# Building an Interface Around Two Tryptophans

The target is an ArnR1-like winged helix-turn-helix domain-containing protein from a Hadesarchaea archaeon, possibly one domain of a longer chain. The structures and effects described here are all computed, each effect resting on how favorable a modelled interface looks; none has been measured.

Target sequence: MAVRDVIRWLGESEHAKKVFEEIGKGRIGAMELGKSLGMKWWLLRHILEELKEEGLVTEEEDGYVLTQKGEEVREILGSLEKVKEV

Starting design: SDAERARRLLEQTKAALAAGDALKTDRKAAKLSLVLIKVLKKYPQLLGDVDAVLSVMDDFMPKVTDGDPGMFDAADRVEKQLNRFLRAFARAQ

Folding the sequences together gives this model.
Amino acid sequence: MAVRDVIRWLGESEHAKKVFEEIGKGRIGAMELGKSLGMKWWLLRHILEELKEEGLVTEEEDGYVLTQKGEEVREILGSLEKVKEV
Amino acid sequence: SDAERARRLLEQTKAALAAGDALKTDRKAAKLSLVLIKVLKKYPQLLGDVDAVLSVMDDFMPKVTDGDPGMFDAADRVEKQLNRFLRAFARAQ
């Protein structure tokens, strides 16, 4: 459950990273996520459950949003992506 | 039981679909898929049966999202495949 392990998981799972990043852009529902990402439905639902279990996202009335932990992880990922581009 | 929960979730999915409630349809189908994964963890020999149900659910749910009239026929295929899974699950117990 450490942030380092979450970052490694997201770096190794392109689908999970895509879902996480899309939620990071703002509140979005599971159906909208599926259309935006072109992802198979059950795979998306499995990833959303994993993201929720890791405490990165929460489901509210009209969509998914990042938790505080999710925002912190998003900031770290963004910093790592900038270093990688050098 | 997991079998009773799966059947109840299927009926709730069908009821939400008939009511035109795509969001509720999606949420109930998602809970159904989680029950299938729970059963698979207990009974790994059911992998093929679980995969078959998830495959027809992958065909079904995009139709619900898009409002495709074919969603009703796809729902019938989900029910048919779930019934086959439930028979296999009963035999595995």

The starting design is a small helical protein that meets the target mainly through its helices 2 and 3. On helix 2, Asp26 pairs with the target's Arg45, hydrogen-bonds to Trp41 and touches Met31, while Arg27 forms a salt bridge with Glu59 and a hydrogen bond to the backbone of Glu61. Ala29, Ala30 and Ser33 lie against Trp41, Ala30 also reaches Arg45, and Leu34 meets Glu49. On helix 3, Leu54 covers Trp42, Met57 and Met61 cover Trp41, and Thr65 touches Met31. Asp58 sits against Lys40 and Trp42 and hydrogen-bonds to Trp42 and to the backbone of Trp41 and Trp42.

## Where Helices 2 and 3 Meet the Tryptophans

The first design carries Ala30→Tyr/Asp58→Tyr/Thr65→Ala, altering residues that touch Trp41 and Arg45, the Lys40–Trp42 stretch, and Met31 respectively. It is predicted to bind more weakly than the starting design, which remains the running best. The model gives no reliable placement for the new side chains. Tyrosine at 58 removes a negative charge and adds bulk, which may contribute, but the substitutions cannot be separated.

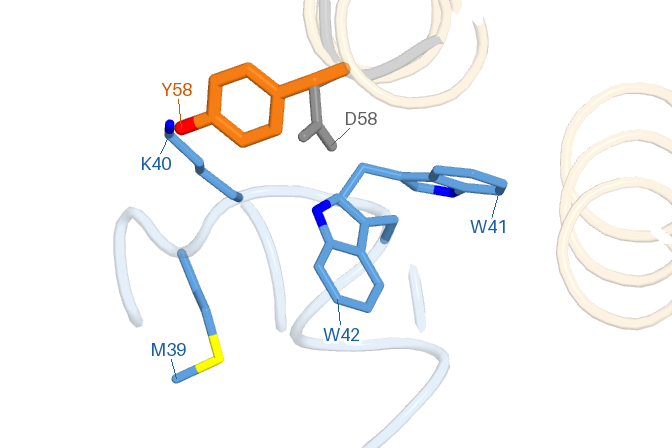
Close-up of Asp58→Tyr laid onto the earlier design's pose, with the old side chain gray, the new one orange, and the target's Met39, Lys40, Trp41 and Trp42 blue. These views use one predicted model apiece and draw its polar contacts as dashes; the discussion ignores those that don't recur across predictions.

The next design makes one substitution, Ser33→Gly, in the middle of helix 2, where the serine rests against Trp41. Predicted affinity is much higher, and Gly33 is carried forward in the new running best. Glycine itself only grazes Trp42, but Leu34 and Ile37 now reach that tryptophan, while Ala30 loses Trp41 and Asp58 loses its packing against Trp42. A likely reason is that removing a side chain here makes room for larger neighbors.

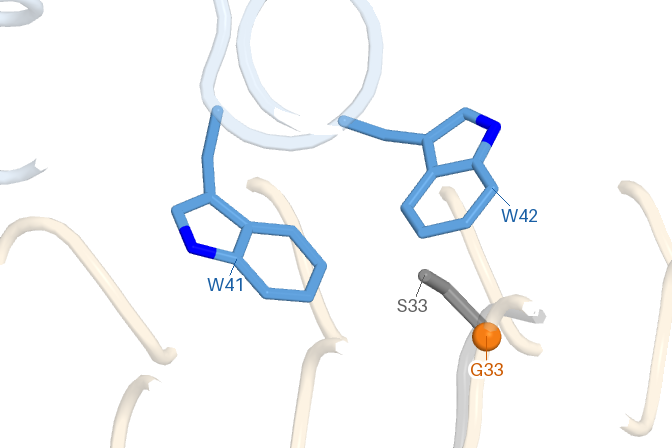
Close-up of Ser33→Gly, with the target's Trp41 and Trp42 drawn.

Gly33→Arg then places a long, charged side chain at the same position. The substitution is expected to hurt badly, so Gly33 stays. No dependable pose emerges from which to read new contacts; the size of arginine, its charge, or both may be poorly tolerated beside the tryptophans.

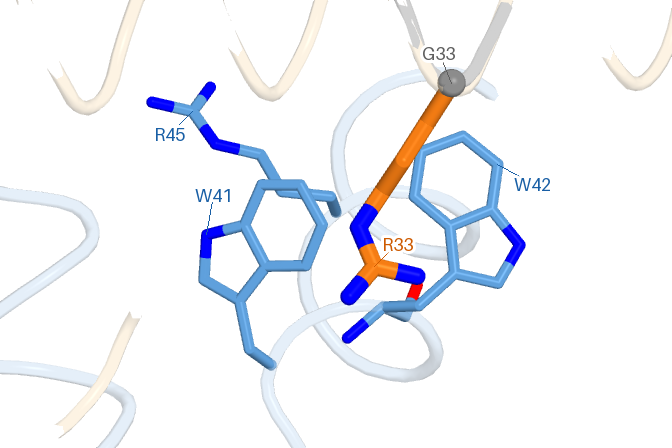
Close-up of Gly33→Arg laid onto the earlier design's pose, with the target's Trp41, Trp42 and Arg45 drawn.

Leu10→Ile/Val35→Leu/Lys42→Gln changes residues on helices 1 and 2 that have no lasting contact with the target. Predicted affinity is essentially unchanged, and the running best is kept. The new residues make no steady contact either, which fits the flat result.

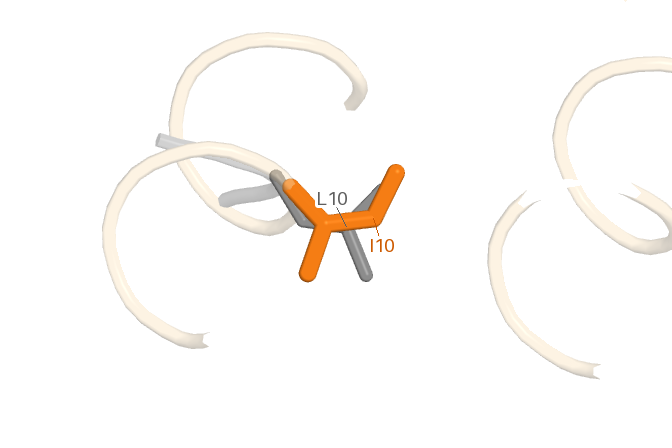
Close-up of Leu10→Ile, with no target residue near enough to be drawn.

## Arg27, Ala30 and Met57

Arg27→His/Ala30→Trp replaces the partner of Glu59 and the small residue beside Arg45. The pair is computed to be strongly unfavorable, and neither substitution is kept. The modelled pose is too uncertain to show what replaces the old contacts. Histidine is a less dependable positive charge than arginine, and tryptophan is far bulkier than alanine; either could be responsible.

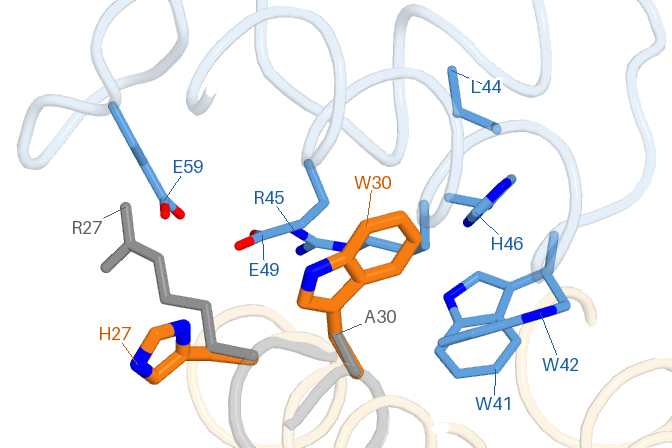
Close-up of Arg27→His and Ala30→Trp laid onto the earlier design's pose, with the target's Trp41, Trp42, Leu44, Arg45, His46, Glu49 and Glu59 drawn.

Ala30→Pro tests the same helix position alone, again replacing an alanine that touches Arg45. It is predicted to bind far more weakly, leaving Ala30 in place. The binding pose is no longer trustworthy. Proline generally disrupts the middle of a helix, a probable cause here.

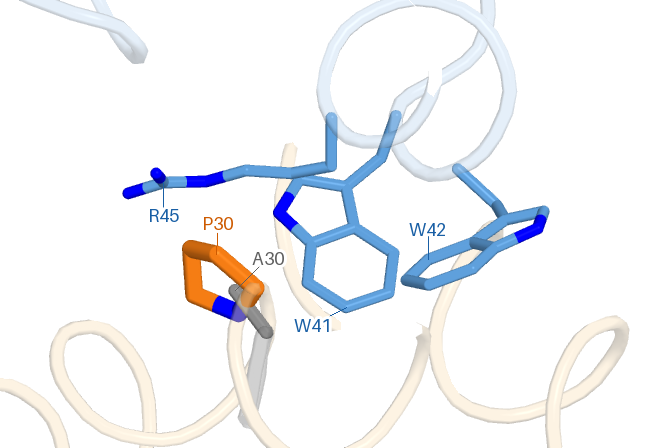
Close-up of Ala30→Pro laid onto the earlier design's pose, with the target's Trp41, Trp42 and Arg45 drawn.

In Ala30→Ser/Met57→Leu, the first substitution again concerns the contact with Arg45, and the second a methionine on helix 3 that covers Trp41. Together they are expected to hurt, and the running best stands. Yet Ser30 touches both Trp41 and Arg45, and Leu57 still covers Trp41, so the contacts do not explain the loss.

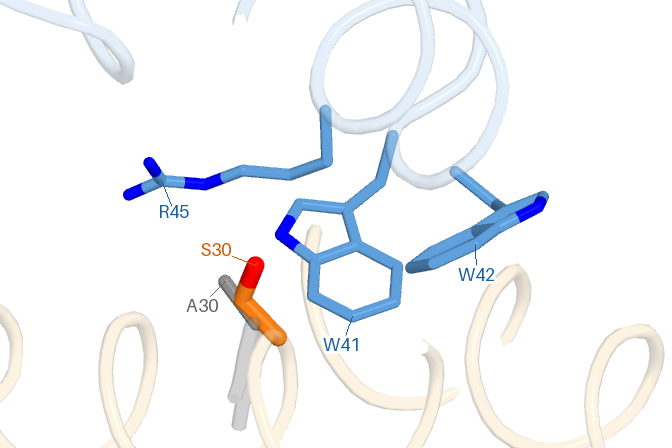
Close-up of Ala30→Ser, with the target's Trp41, Trp42 and Arg45 drawn.

Ala22→Ile/Met57→Asn enlarges a residue that touches Met31 near the start of helix 2 and makes the one facing Trp41 polar. Predicted affinity is much lower, and both original residues remain. The new side chains have no credible modelled placement. Asparagine is a poorer hydrophobic partner for tryptophan than methionine, though the added bulk at 22 may matter as well.

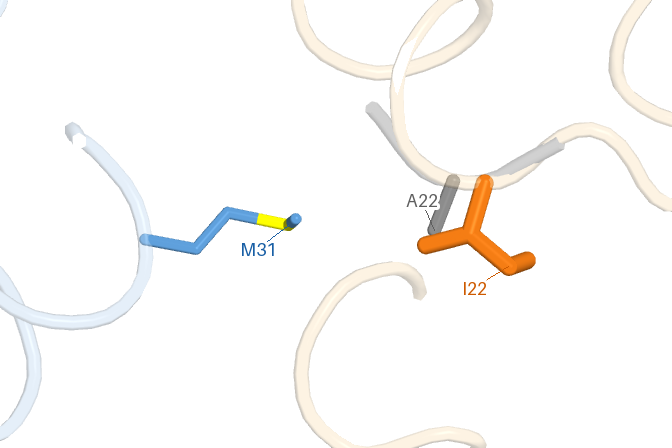
Close-up of Ala22→Ile laid onto the earlier design's pose, with the target's Met31 drawn.

Arg27→Ala/Met57→Leu removes the side chain that forms the salt bridge with Glu59 and again reshapes the contact with Trp41. This design is predicted to bind more weakly, so it is set aside. Ala27 makes only slight contact with Arg45, while Leu57 still rests on Trp41. The lost charge pairing probably contributes, although leucine is not excluded.

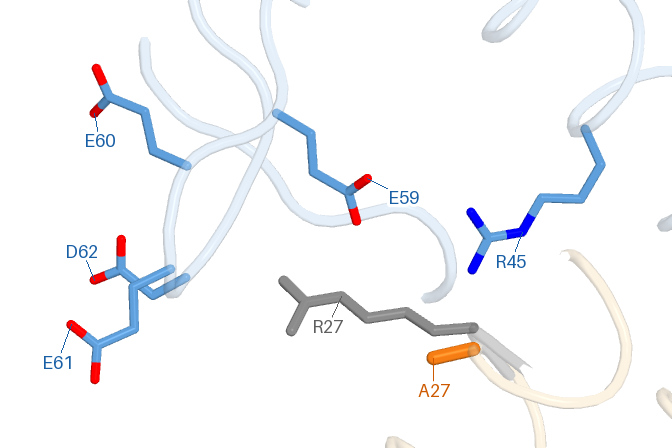
Close-up of Arg27→Ala, with the target's Arg45, Glu59, Glu60, Glu61 and Asp62 drawn.

Ala6→Leu/Arg27→Lys combines a helix 1 residue without steady target contact with another substitution at the partner of Glu59. The computed effect is neutral, and the running best does not change. Leu6 remains uninvolved, and Lys27 keeps the salt bridge, as expected for another positively charged side chain.

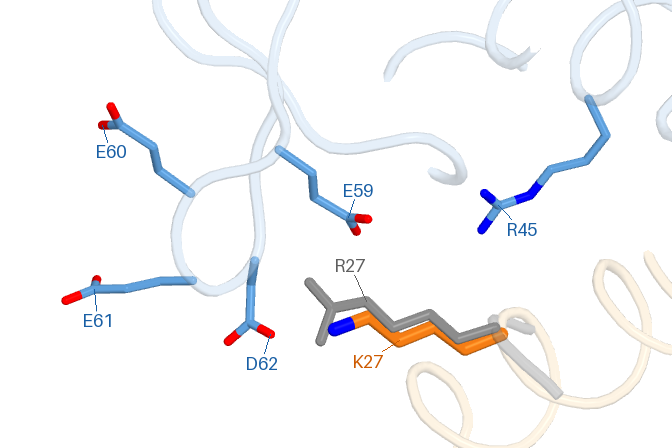
Close-up of Arg27→Lys, with the target's Arg45, Glu59, Glu60, Glu61 and Asp62 drawn.

## Along Helix 2 and Across to Met61

Ile37→Lys/Met71→Gln alters a residue touching Trp42 farther along helix 2 and one on helix 4 with no steady target contact. The pair is computed to be favorable, and both substitutions enter the running best. Lys37 still lies against Trp42 and Gln71 remains without a contact, so the contacts do not account for the gain.

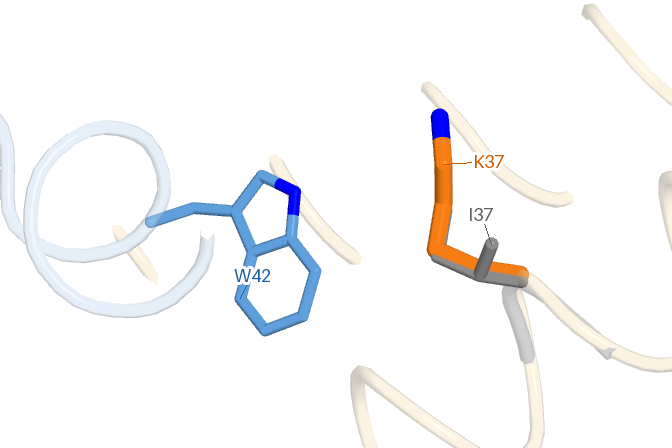
Close-up of Ile37→Lys, with the target's Trp42 drawn.

Asp26→Asn/Arg27→Glu/Met57→Ser affects the contacts with Met31, Trp41 and Arg45, the bonds to Glu59 and the Glu61 backbone, and the cover over Trp41. Such a design is expected to be hurt severely, and none of the three is retained. No firm pose remains. Asn26 cannot supply aspartate's negative charge to Arg45, and Glu27 brings a negative charge toward acidic residues, so poorer electrostatics is a reasonable inference, with Ser57 a possible further cost.

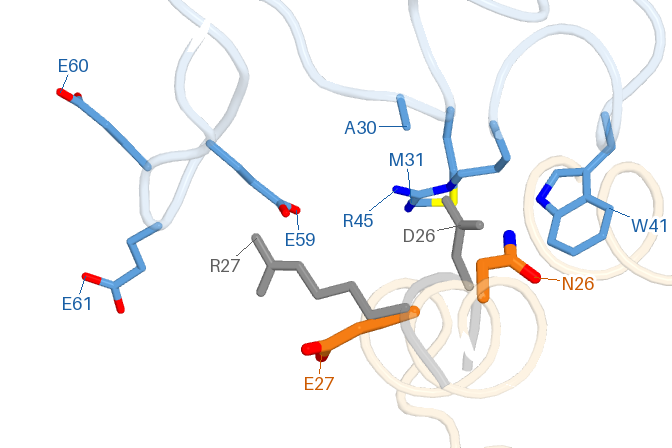
Close-up of Asp26→Asn and Arg27→Glu laid onto the earlier design's pose, with the target's Ala30, Met31, Trp41, Arg45, Glu59, Glu60 and Glu61 drawn.

Met61→Asn is a single substitution on helix 3, where the methionine covers Trp41. Predicted affinity falls sharply, and Met61 is kept. The model no longer settles on a clear interface. Replacing a hydrophobic side chain with a polar one beside an aromatic ring is the likely problem.

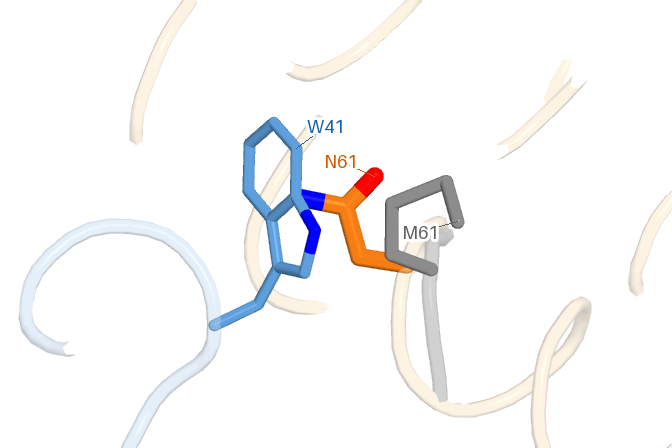
Close-up of Met61→Asn laid onto the earlier design's pose, with the target's Trp41 drawn.

Gly33→Ala returns to the slight contact with Trp42 and adds only a methyl group. It is computed to be unfavorable, so glycine remains. Ala33 touches both Trp41 and Trp42, more contact than glycine makes; even this small side chain may take up space that the interface uses better without it.

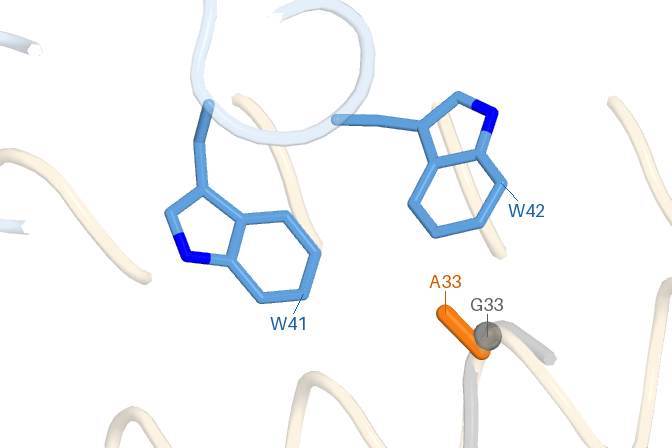
Close-up of Gly33→Ala, with the target's Trp41 and Trp42 drawn.

## The Two Helices in Combination

Leu23→Ile/Asp58→Asn/Pro62→Glu changes a residue on Met31, the side chain bonded to the backbone of Trp41 and Trp42, and a helix 3 residue with no steady contact. The combination is predicted to bind more tightly, and all three substitutions join the running best. Ile23 now only brushes Met31, Asn58 keeps its hydrogen bond to the Trp42 backbone, and Glu62 stays without a contact. Elsewhere, Lys37 leaves Trp42 and hydrogen-bonds to His46. Asparagine can still hydrogen-bond without aspartate's charge, but the source of the gain is unresolved.

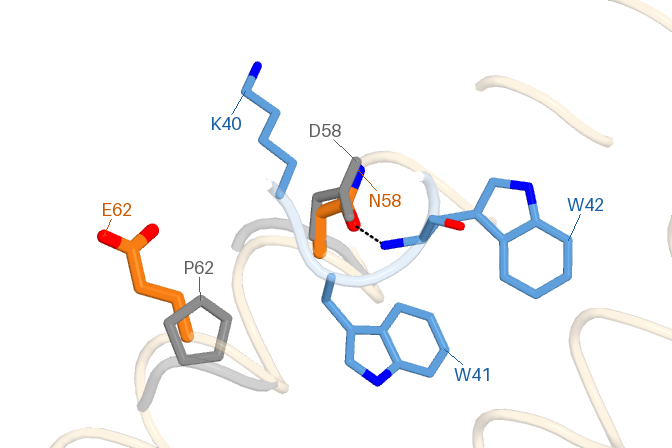
Close-up of Asp58→Asn and Pro62→Glu, with the target's Lys40, Trp41 and Trp42 drawn.

Asp26→Tyr/Ala30→Val/Leu54→Tyr replaces the partner of Arg45, Trp41 and Met31, the small neighbor of Arg45, and the leucine on Trp42. Its predicted affinity is far lower, and the running best is unchanged. The new contacts cannot be read with confidence. Losing the negative charge at 26 and adding bulk at all three positions are plausible causes that remain entangled.

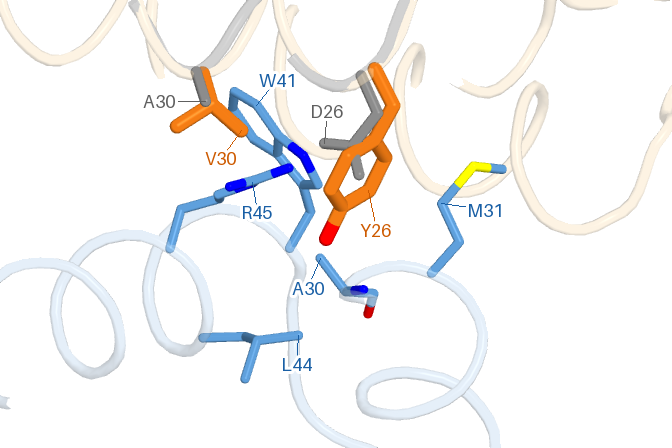
Close-up of Asp26→Tyr and Ala30→Val laid onto the earlier design's pose, with the target's Ala30, Met31, Trp41, Leu44 and Arg45 drawn.

Ala29→Glu/Met57→Arg/Thr65→Ile alters two residues that rest on Trp41 and a threonine that touches Met31 and Lys35. The set is computed to be highly unfavorable and is not carried forward. The modelled arrangement is unreliable. Placing charged side chains where alanine and methionine met an aromatic surface may be costly, though the part played by Ile65 is unknown.

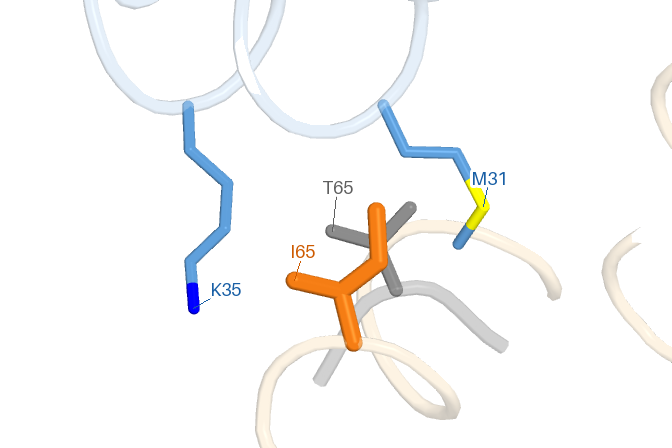
Close-up of Thr65→Ile laid onto the earlier design's pose, with the target's Met31 and Lys35 drawn.

Ala30→Glu/Leu54→Met puts an acid beside Arg45 and changes the side chain covering Trp42. This design is expected to be much worse, so Ala30 and Leu54 stay. Glu30 does form a salt bridge with Arg45, but it also sits near the like-charged Glu49; Met54 still covers Trp42. Arg27 loses its hydrogen bond to the Glu61 backbone, and Leu34 loses Glu49. Repulsion from Glu49 may offset the new pairing.

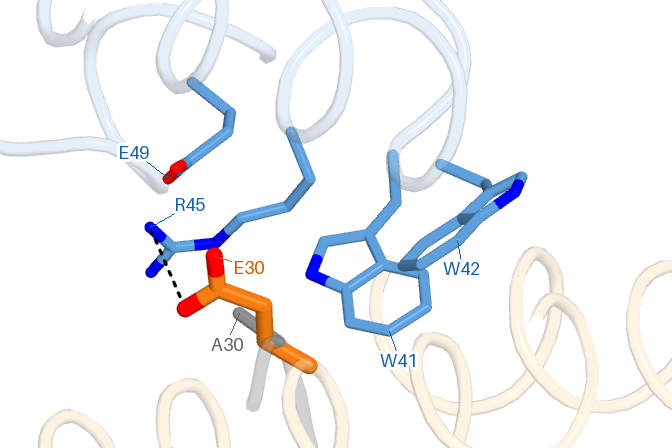
Close-up of Ala30→Glu, with the target's Trp41, Trp42, Arg45 and Glu49 drawn.

Lys37→His/Leu54→Val/Asn58→Glu changes the partner of His46, the cover on Trp42, and the side chain bonded to the Trp42 backbone. It is predicted to bind more weakly, and the running best holds. His37 lies on Trp42 instead of bonding to His46, Val54 still touches Trp42, and Glu58 packs against both tryptophans without the backbone hydrogen bond. The lost hydrogen bonds may explain the decline, but no single substitution can be blamed.

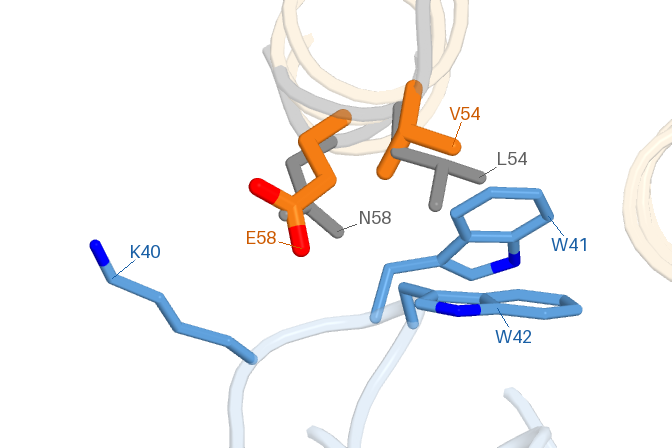
Close-up of Leu54→Val and Asn58→Glu, with the target's Lys40, Trp41 and Trp42 drawn.

## The Final Design and What the Target Wants

The overall best design combines Leu23→Ile, Ser33→Gly, Ile37→Lys, Asp58→Asn, Pro62→Glu and Met71→Gln. Its predicted affinity is much higher than that of the starting design, and its modelled interface is confident.

Final design: SDAERARRLLEQTKAALAAGDAIKTDRKAAKLGLVLKKVLKKYPQLLGDVDAVLSVMNDFMEKVTDGDPGQFDAADRVEKQLNRFLRAFARAQ

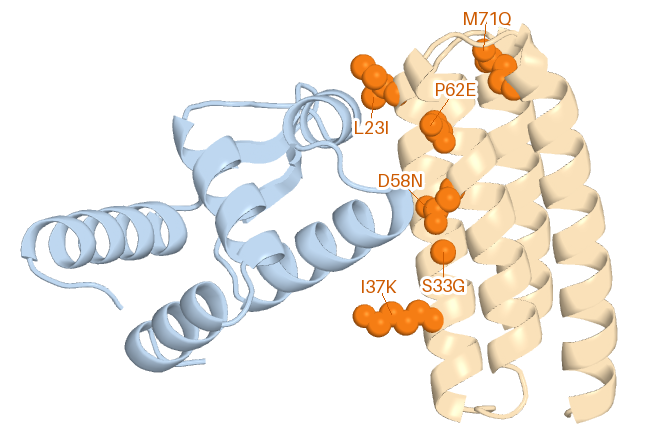
The whole final complex, with the target pale blue, the binder pale orange, and the side chains that differ from the start shown as orange spheres.

The predictions favor a binder whose helices 2 and 3 enclose the target's Trp41 and Trp42. The clearest lesson is at position 33, where glycine is preferred to serine, alanine and arginine, each compared singly. Extra contact at that position is no guarantee of a better interface.

Around it, the predictions favor hydrophobic cover: Met61 on Trp41, supported by a single substitution to asparagine, and Met57 on Trp41 and Leu54 on Trp42, where the evidence comes only from combinations. Ala30 is best left small and uncharged; proline is clearly disfavored there, while the other replacements were never tested alone. Keeping Ala22 and Ala29 is also the cautious choice.

At the charged edge, a positive residue at 27 suits Glu59, with lysine apparently an acceptable alternative to arginine, and a negative residue at 26 suits Arg45. Reversing or removing these charges coincides with losses, though always alongside other changes. Position 58 seems to want a side chain that can hydrogen-bond to the Trp42 backbone, with asparagine in the best design, and Lys37 offers a polar link to His46. What the predictions advise against is bulk or charge pressed into the tight central helix, and polar replacements for the side chains that cover the tryptophans.